Varying a minibinder against an archaeal nuclease

The target was a nuclease, possibly a single domain of it, from a Candidatus Woesearchaeota archaeon.

Target sequence: MKIYLLLLLVLTSCTPSSELDGPFLVIDVIDGDTLKIDSLEKIRLSGINTPEKKECHYQESKEKLNELVSNKSIYLEKDYTNKGRYGRLLRYVHTKDQDINKFLVLNGYAKVYDKYAYDTKKYKELKELEHIARLQKLGVWTCKETIIN

Starting binder: MKEEIEEFFKSNDSSILSKALKRLKKYIKDDPEDEKEALKLIHKILNMYINGKDYDEIKATLSQFKNPELKKLLKKFVKFLNRRRRRRRRRR

Computed backbone of the complex, before any changes:
């Protein structure tokens, strides 16, 4: 029962880092949750959502992603699903020592994308970081239109 | 805090860390200055952790906070974060 769930969770939390694919170079940052790598693939950052054009904090989120990944090698970690609806690769993005998806959420550049929570490996971790950013009223949490209660 | 963090690790349930953070906020509610400072410190610790900072450097950040009971709780939190990171490295 709960003991079996405990054993399963321990095993999954020990997933080896050998699932990181890379290195890649970023050739374009399209917006705060989408980038293009030197293999010409588009990467959609799994589990997060950044403001759309004309929405509050759009430019800040895009510029932050660009700052974090430009002129650096990145490494890609698969989510449960490989590709989204538009053929973009769904990935958690890392530099050498930094988790980019987590950084963007913790610092208020992105919100957690709740729609596919069941299909998002790191959903629970990201929601915890989102809560901290919300309590600190960082970035997107300063925008006048509160998206969700 | 230790029990709630361990339960989160076991269950992979984000609500447990949220409960720990709500308990922390409730604990320091009697001193609003401590609440604001604690949230800033937690945010700093988490940023250092996700940026791969050394455990001793993260632990040293706790010296900035004066409330001894909150400092003790945060020290346990930092130890938990470090154990999780070491497990990843050993299994690599």
């Amino acid at each position: 029962m709960k003991i079996y769930l405990l054993l399963l969770l321990v095993l999954t939390s020990c997933t080896p880092s050998s699932e990181l694919d890379g290195p890649f170079l970023v050739i374009d940052v399209i917006d705060g949750d989408t980038l293009k790598i030197d293999s010409l693939e588009k990467i959609r950052l799994s589990g997060i959502n950044t403001p759309e054009k004309k929405e509050c904090h759009y430019q800040e989120s895009k510029e932050k992603l660009n700052e974090l990944v430009s002129n650096k090698s990145i490494y890609l970690e698969k989510d449960y699903t490989n590709k989204g609806r538009y053929g973009r690769l769904l990935r958690y993005v890392h530099t050498k020592d930094q988790d980019i998806n987590k950084f963007l959420v913790l610092n208020g550049y992105a919100k957690v994308y709740d729609k596919y929570a069941y299909d998002t490996k790191k959903y629970k971790e990201l929601k915890e970081l989102e809560h901290i950013a919300r309590l600190q009223k960082l970035g997107v949490w300063t925008c006048k239109e509160t998206i969700i209660n | 805090m230790k029990e709630e963090i361990e339960e989160f690790f076991k269950s992979n349930d984000s609500s447990i860390l949220s409960k720990a953070l709500k308990r922390l906020k409730k604990y320091i509610k009697d001193d609003p200055e401590d609440e604001k400072e604690a949230l800033k410190l937690i945010h700093k610790i988490l940023n250092m952790y996700i940026n791969g900072k050394d455990y001793d450097e993260i632990k040293a950040t706790l010296s900035q906070f004066k409330n001894p009971e909150l400092k003790k709780l945060l020290k346990k939190f930092v130890k938990f974060l470090n154990r999780r990171r070491r497990r990843r490295r050993r299994r690599r």

All structures and binding effects described here were predicted by computation, not measured at the bench.

The first variant made K10R and L17Q in the binder. Lys10 had no steady contact, while Leu17, in helix 2, packed on the target's Glu128. With these substitutions, predicted binding stayed about the same, and the starting design remained the baseline. Gln17 only grazed the target's Leu8, and the binder shifted, losing a backbone hydrogen bond to Asp99 without obvious cost.

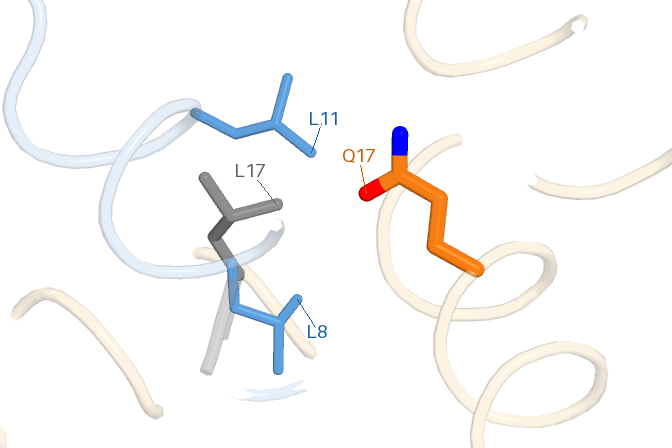
L17Q near the target's Leu8 and Leu11, with the old binder overlaid on the new pose (old side chain gray, new orange, target residues blue). In every panel, a dashed line is a polar contact in that particular model; the text goes by what most predictions agree on, which may be fewer bonds.

Next came F8W, I50V and R88Q. Phe8 brushed the target's Lys124 and Glu128, Ile50 in helix 3 packed on its Lys102, Phe103 and Leu106, and Arg88 sat near Lys102. The substitutions reinforced the modelled interaction and became the baseline. In a shifted pose, Trp8 packed on Tyr123, Lys124 and Glu128, Val50 kept the isoleucine's contacts, and Gln88 hydrogen-bonded to Glu125. The broader ring and the relief of charge repulsion may both have helped.

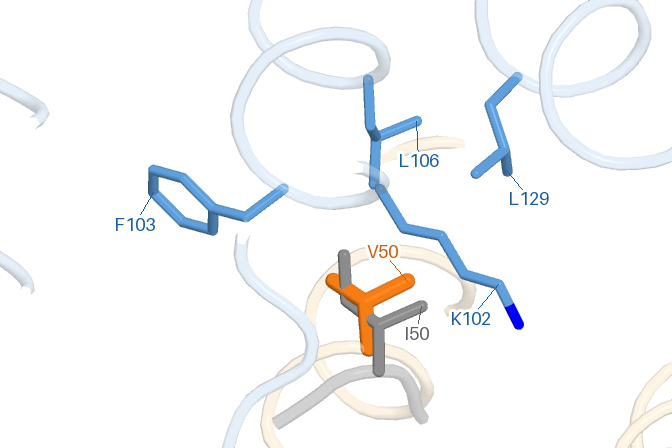
I50V among the target's Lys102, Phe103, Leu106 and Leu129.

L17K and K40M replaced a leucine lying on the target's Glu128 and Ile132 and a lysine just reaching its Gln136. In predicted binding, the advantage went to the baseline. Lys17 formed no lasting contact, despite the chance of a salt bridge, and Met40 remained marginal. Lost nonpolar packing may have contributed, although the earlier glutamine had been tolerated in the starting design.

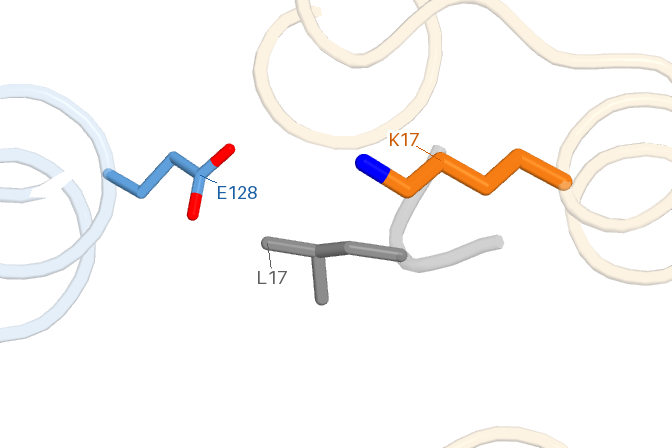
L17K beside the target's Glu128, with the old binder overlaid on the new pose.

Another variant combined L39Q, N47H and R91Q. In helix 3, Leu39 packed on the target's Leu135, and Asn47 lay on its Leu106 while hydrogen-bonding to Asn107; Arg91 had no regular partner. The computed effect was strongly unfavorable, and the set was dropped. No reliable pose emerged. A polar group facing Leu135, or a ring in place of the small amide, could each have been responsible.

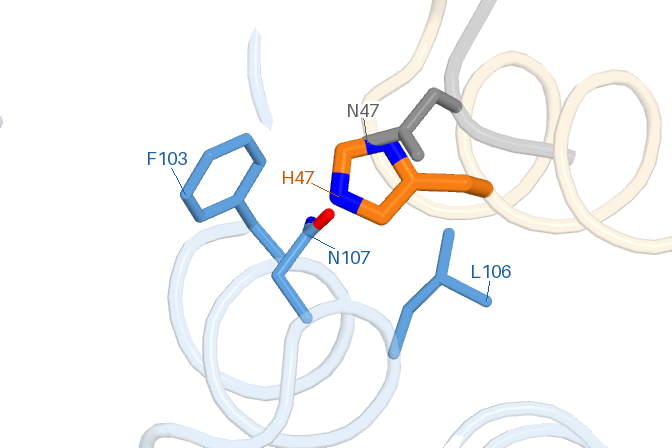
N47H overlaid on the baseline pose, with the target's Phe103, Leu106 and Asn107.

E4R, N47L and R92Y changed the noncontacting Glu4, the same asparagine, and the terminal Arg92, which paired with the target's Glu77 near its Lys122. Once they were introduced, the predicted interaction weakened, so the baseline stood. The pose moved, and Leu47 packed on Phe103 and Leu106, but its side chain could not hydrogen-bond to Asn107. Arg4 and Tyr92 found no partners. The lost polar contacts probably outweighed the added packing.

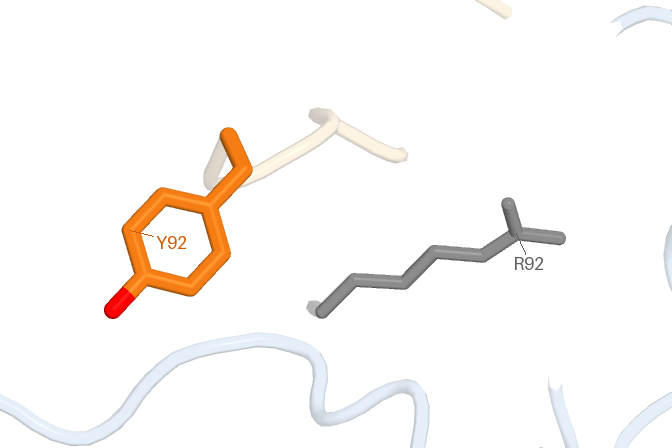
R92Y, with the old binder overlaid on the new pose and no target residue close enough to draw.

Of the residues altered by D34G, L39I and I58M, only Leu39 touched the target, at Leu135. Owing to these substitutions, the modelled interaction was strengthened, and all three were carried forward. Ile39 packed on both Leu135 and Gln136, while Gly34 and Met58 stayed off the interface. The branched side chain may have fitted this edge better, though effects on the binder's own fold could not be excluded.

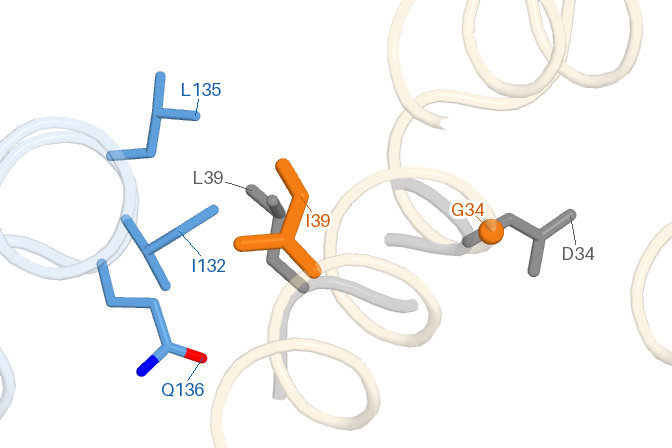
L39I and D34G, with the target's Ile132, Leu135 and Gln136.

K25V and T61V, in helices 2 and 4, replaced residues with no steady target contact. Against the baseline, predicted binding was a tie, and neither was kept. The valines also stayed clear of the target, which likely explained the indifference.

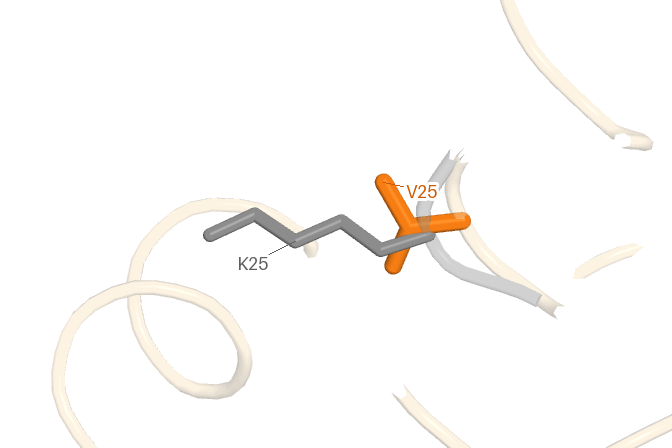
K25V, with no target residue within drawing range.

E4I, L46H and V50I followed. Glu4 was off the interface, Leu46 packed on the target's Leu106, Leu129 and Ile132, and Val50 lay on its Lys102, Phe103 and Leu106. The effect on computed binding was severely adverse, leaving the baseline in place. The complex could not be modelled with confidence. Since Ile50 had been accommodated in the starting design, suspicion fell on a polar histidine facing three aliphatic side chains.

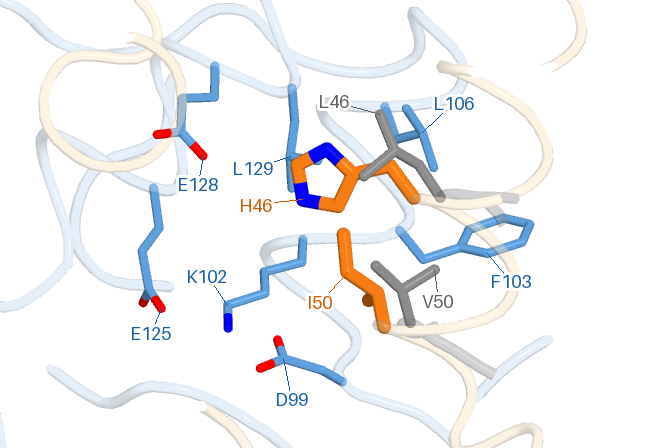
V50I and L46H overlaid on the baseline pose, with the target's Lys102, Phe103, Leu106, Leu129 and neighbors.

K40L, I42V and L46W all lay in helix 3, where Lys40 skimmed the target's Gln136, Ile42 packed on its Ile132, and Leu46 occupied the hydrophobic patch. With these in place, predicted binding fell sharply, and they were discarded. No dependable pose was found. Tryptophan was plausibly too large for the leucine's space, and shortening Ile42 may have added to the damage.

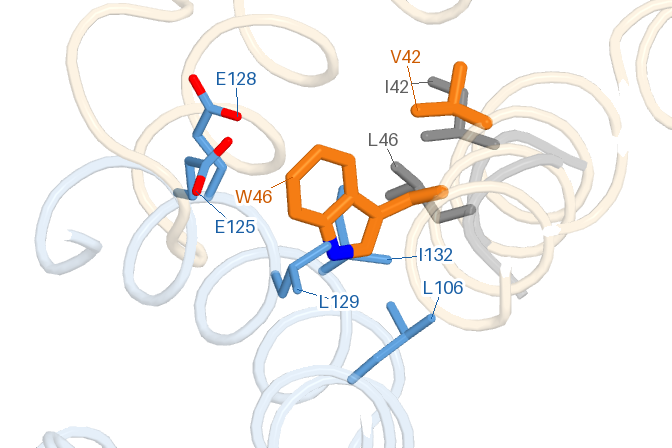
L46W and I42V overlaid on the baseline pose, with the target's Leu106, Glu125, Glu128, Leu129 and Ile132.

I42M, V50Y and R84H altered the contact with the target's Ile132, the valine on its Phe103, and a helix 5 arginine that formed salt bridges with its Glu125 and Glu128. They badly undermined the modelled interaction and were not retained. Tyr50 spread onto Asp99 and Leu129, but Met42 and His84 lost hold, and the binder shifted, breaking Gly52's backbone hydrogen bond to Asp97. The bulky ring may have displaced the helix just as the salt bridges were removed.

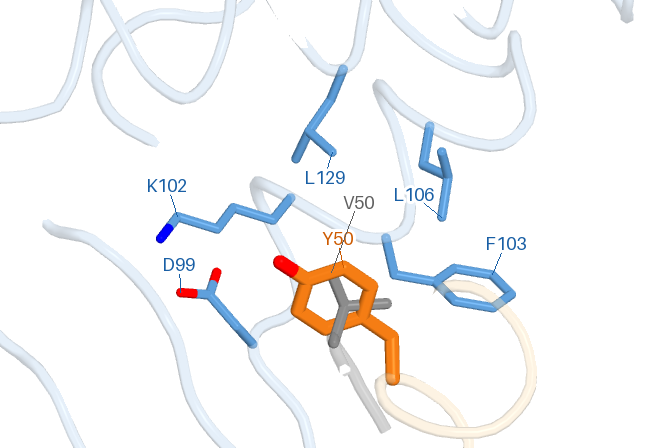
V50Y among the target's Asp99, Lys102, Phe103, Leu106 and Leu129.

Y49I, R84I and R91E took away a tyrosine lightly touching the target's Lys102 and Glu125, the salt-bridging arginine, and another arginine grazing its Glu19. The baseline held a wide advantage in predicted binding and was kept. In the altered pose, Ile84 packed on the target's Leu11, Ile49 and Glu91 had no partners, and the binder's Gln88 lost its hydrogen bonds to Lys102 and Glu125. As with histidine, position 84 probably missed a full positive charge opposite the glutamates.

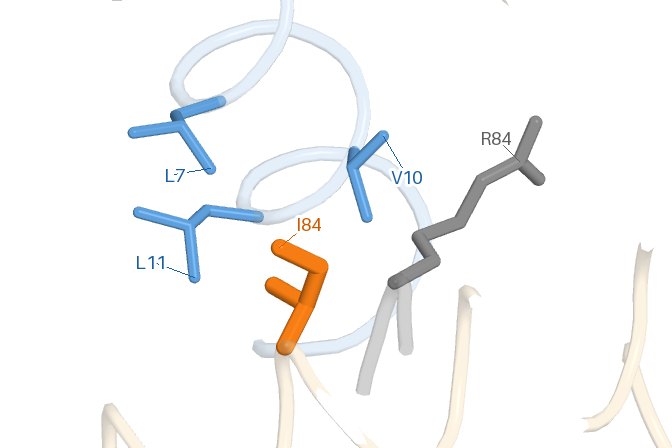
R84I near the target's Leu7, Val10 and Leu11, with the old binder overlaid on the new pose.

L17H, Y49F and R92Q were tried together. Leu17 rested on the target's Glu128, Tyr49 was peripheral, and Arg92 now packed on the target's Leu20 and made a backbone hydrogen bond to its Ser17. The computed effect was heavily unfavorable, so the baseline continued. His17 and Phe49 made no steady contact, Gln92 barely reached the target, and a shift cost the binder's Arg84 its bridge to Glu128. Several small losses may have accumulated.

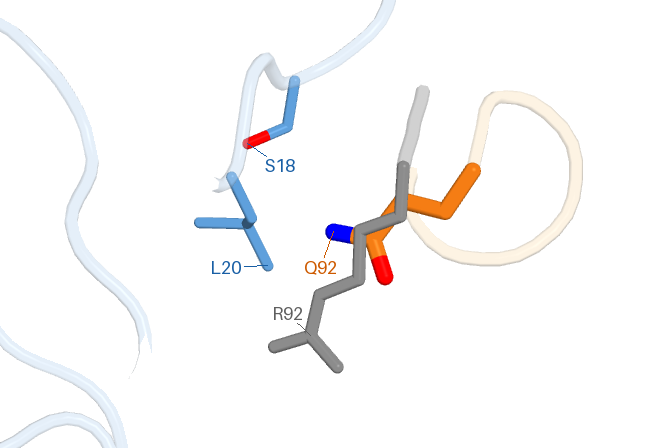
R92Q near the target's Ser18 and Leu20, with the old binder overlaid on the new pose.

W8H, S15H and N47W replaced Trp8, which had no steady contact in this baseline, Ser15, which brushed the target's Glu128, and Asn47, on its Leu106 and Asn107. After these substitutions the predicted interaction weakened drastically, and the variant was set aside. Its placement was uncertain. Histidine, leucine and tryptophan at 47 had now all accompanied losses, suggesting a need for the compact amide.

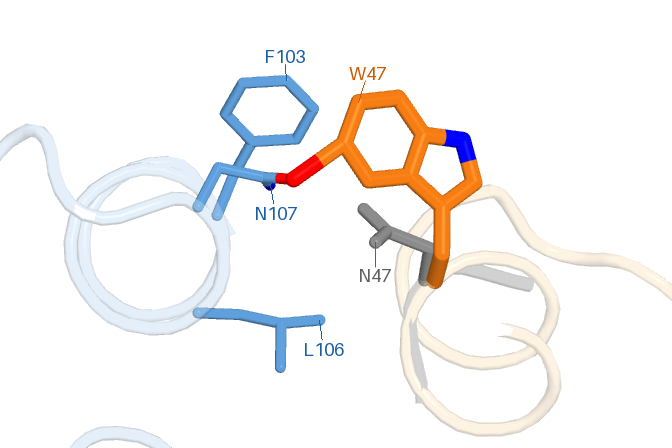
N47W with the target's Phe103, Leu106 and Asn107.

L21M, I39Y and N51K changed a leucine just touching the target's Ile132, the isoleucine on its Leu135 and Gln136, and an asparagine hydrogen-bonded to its Gln98. As a result, the modelled interaction was greatly impaired, and none was adopted. Met21 packed on Ile132, but Tyr39 kept only Leu135, and Lys51 lay on Gln98 and Phe103 without the hydrogen bond. The neighboring Gly52 lost its backbone bond to Asp97, so the grip on this target loop had probably loosened.

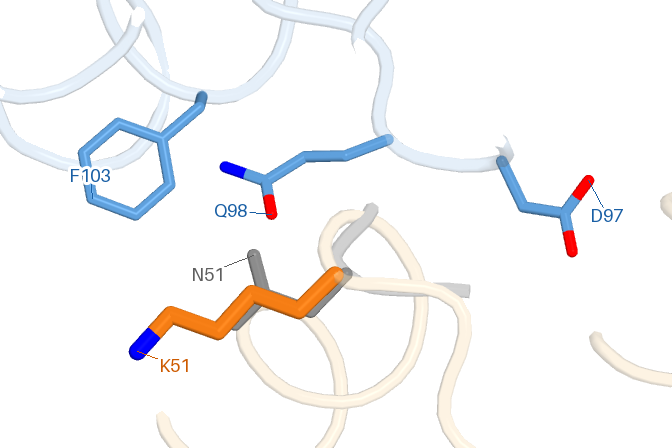
N51K beside the target's Asp97, Gln98 and Phe103.

W8F, L46Q and R91T involved two residues with little or no contact, along with the leucine on the target's Leu106, Leu129 and Ile132. Predicted binding favored the baseline by far, so it stayed. No convincing complex was obtained. Phe8 had been present at the start, which pointed to Gln46, whose amide would have been poorly satisfied on a hydrophobic surface.

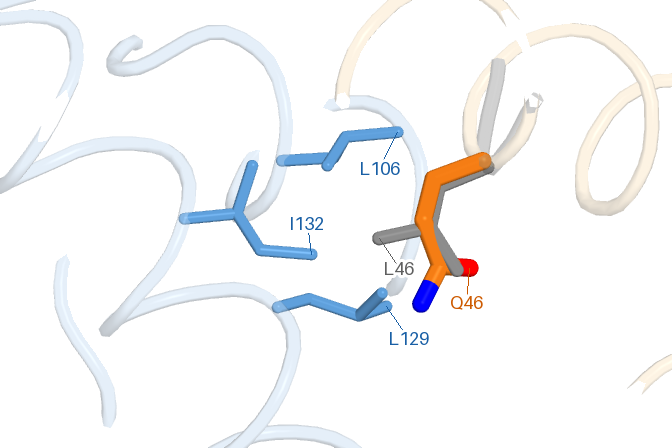
L46Q with the target's Leu106, Leu129 and Ile132.

I5W and N12K were in helix 1, where Ile5 had no steady contact and Asn12 skimmed the target's Lys124 and Glu128. Their computed effect was roughly neutral, and the baseline was retained. Trp5 packed on the target's His131, while Lys12 made no contact and Gln88 lost its bond to Lys102. These peripheral changes may simply have cancelled.

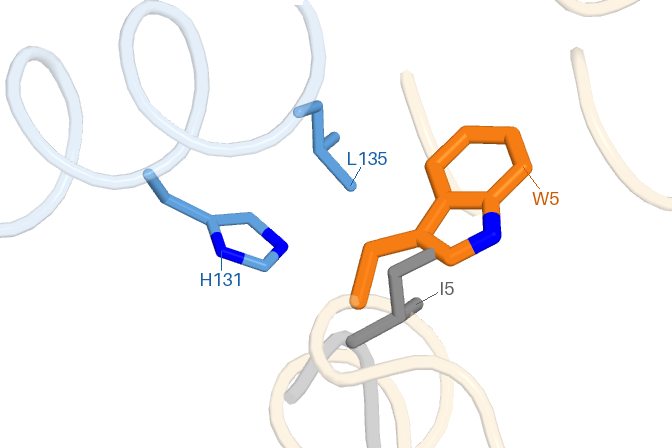
I5W near the target's His131 and Leu135.

I16P and A20V, in helix 2, replaced two residues without steady target contacts. Once they were made, the predicted interaction strengthened, and this variant became the baseline. Neither new residue engaged the target, but Trp8 gained packing on Lys127 and Leu21 on Ile132, while Gln88 lost both hydrogen bonds. The contacts did not clearly explain the gain; proline near the helix start and a larger side chain at 20 may have settled the binder's fold.

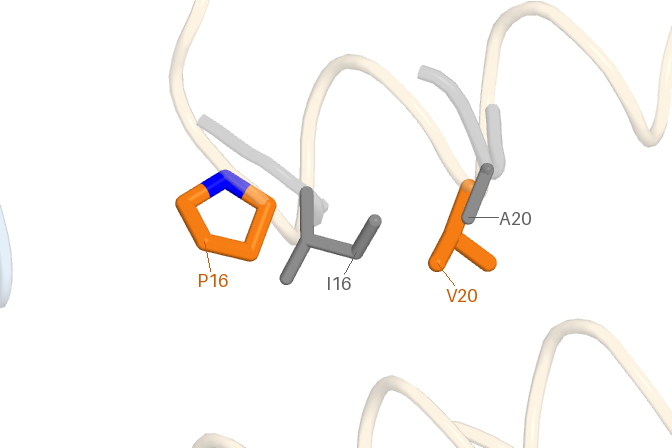
I16P and A20V, with no target residue near enough to show.

That design was the best overall, carrying F8W, I16P, A20V, D34G, L39I, I50V, I58M and R88Q. It was predicted to bind far better than the starting binder, with a confidently modelled interface.

Final binder: MKEEIEEWFKSNDSSPLSKVLKRLKKYIKDDPEGEKEAIKLIHKILNMYVNGKDYDEMKATLSQFKNPELKKLLKKFVKFLNRRRRRQRRRR

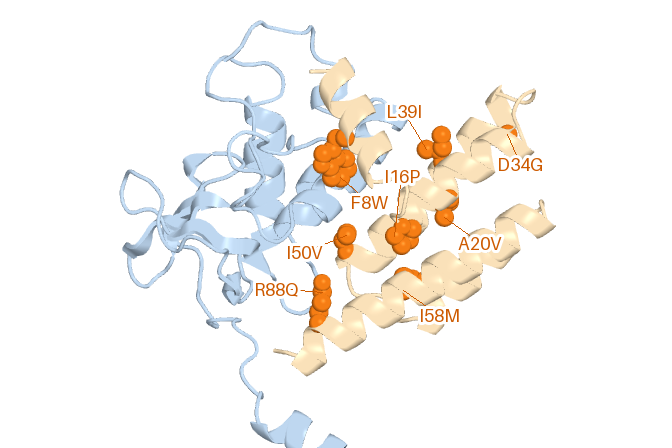
The whole final complex, with the target pale blue, the binder pale orange and side chains that differ from the start as orange spheres.

The predictions favored an interface carried by the binder's helix 3, with moderately sized aliphatic side chains: Leu46 on the target's Leu106, Leu129 and Ile132, Val50 on its Lys102, Phe103 and Leu106, and Ile39 on its Leu135 and Gln136. Polar contacts appeared to hold the helix in register, with Asn47 and the untested His43 bonding to the target's Asn107, Asn51 to its Gln98, and the backbone at 50 and 52 to its Asp99 and Asp97. Around this core, the models favored a positive Arg84 opposite the target's Glu125, nonpolar Leu17 and Leu21 on its Ile132, and an aromatic Trp8 near its Tyr123 and Lys124.

They disfavored polar or bulky residues at 39 and 46, a large ring at 50, and the replacements tried for Asn47, Asn51 and Arg84. Because substitutions always came in groups, these preferences remained inferences.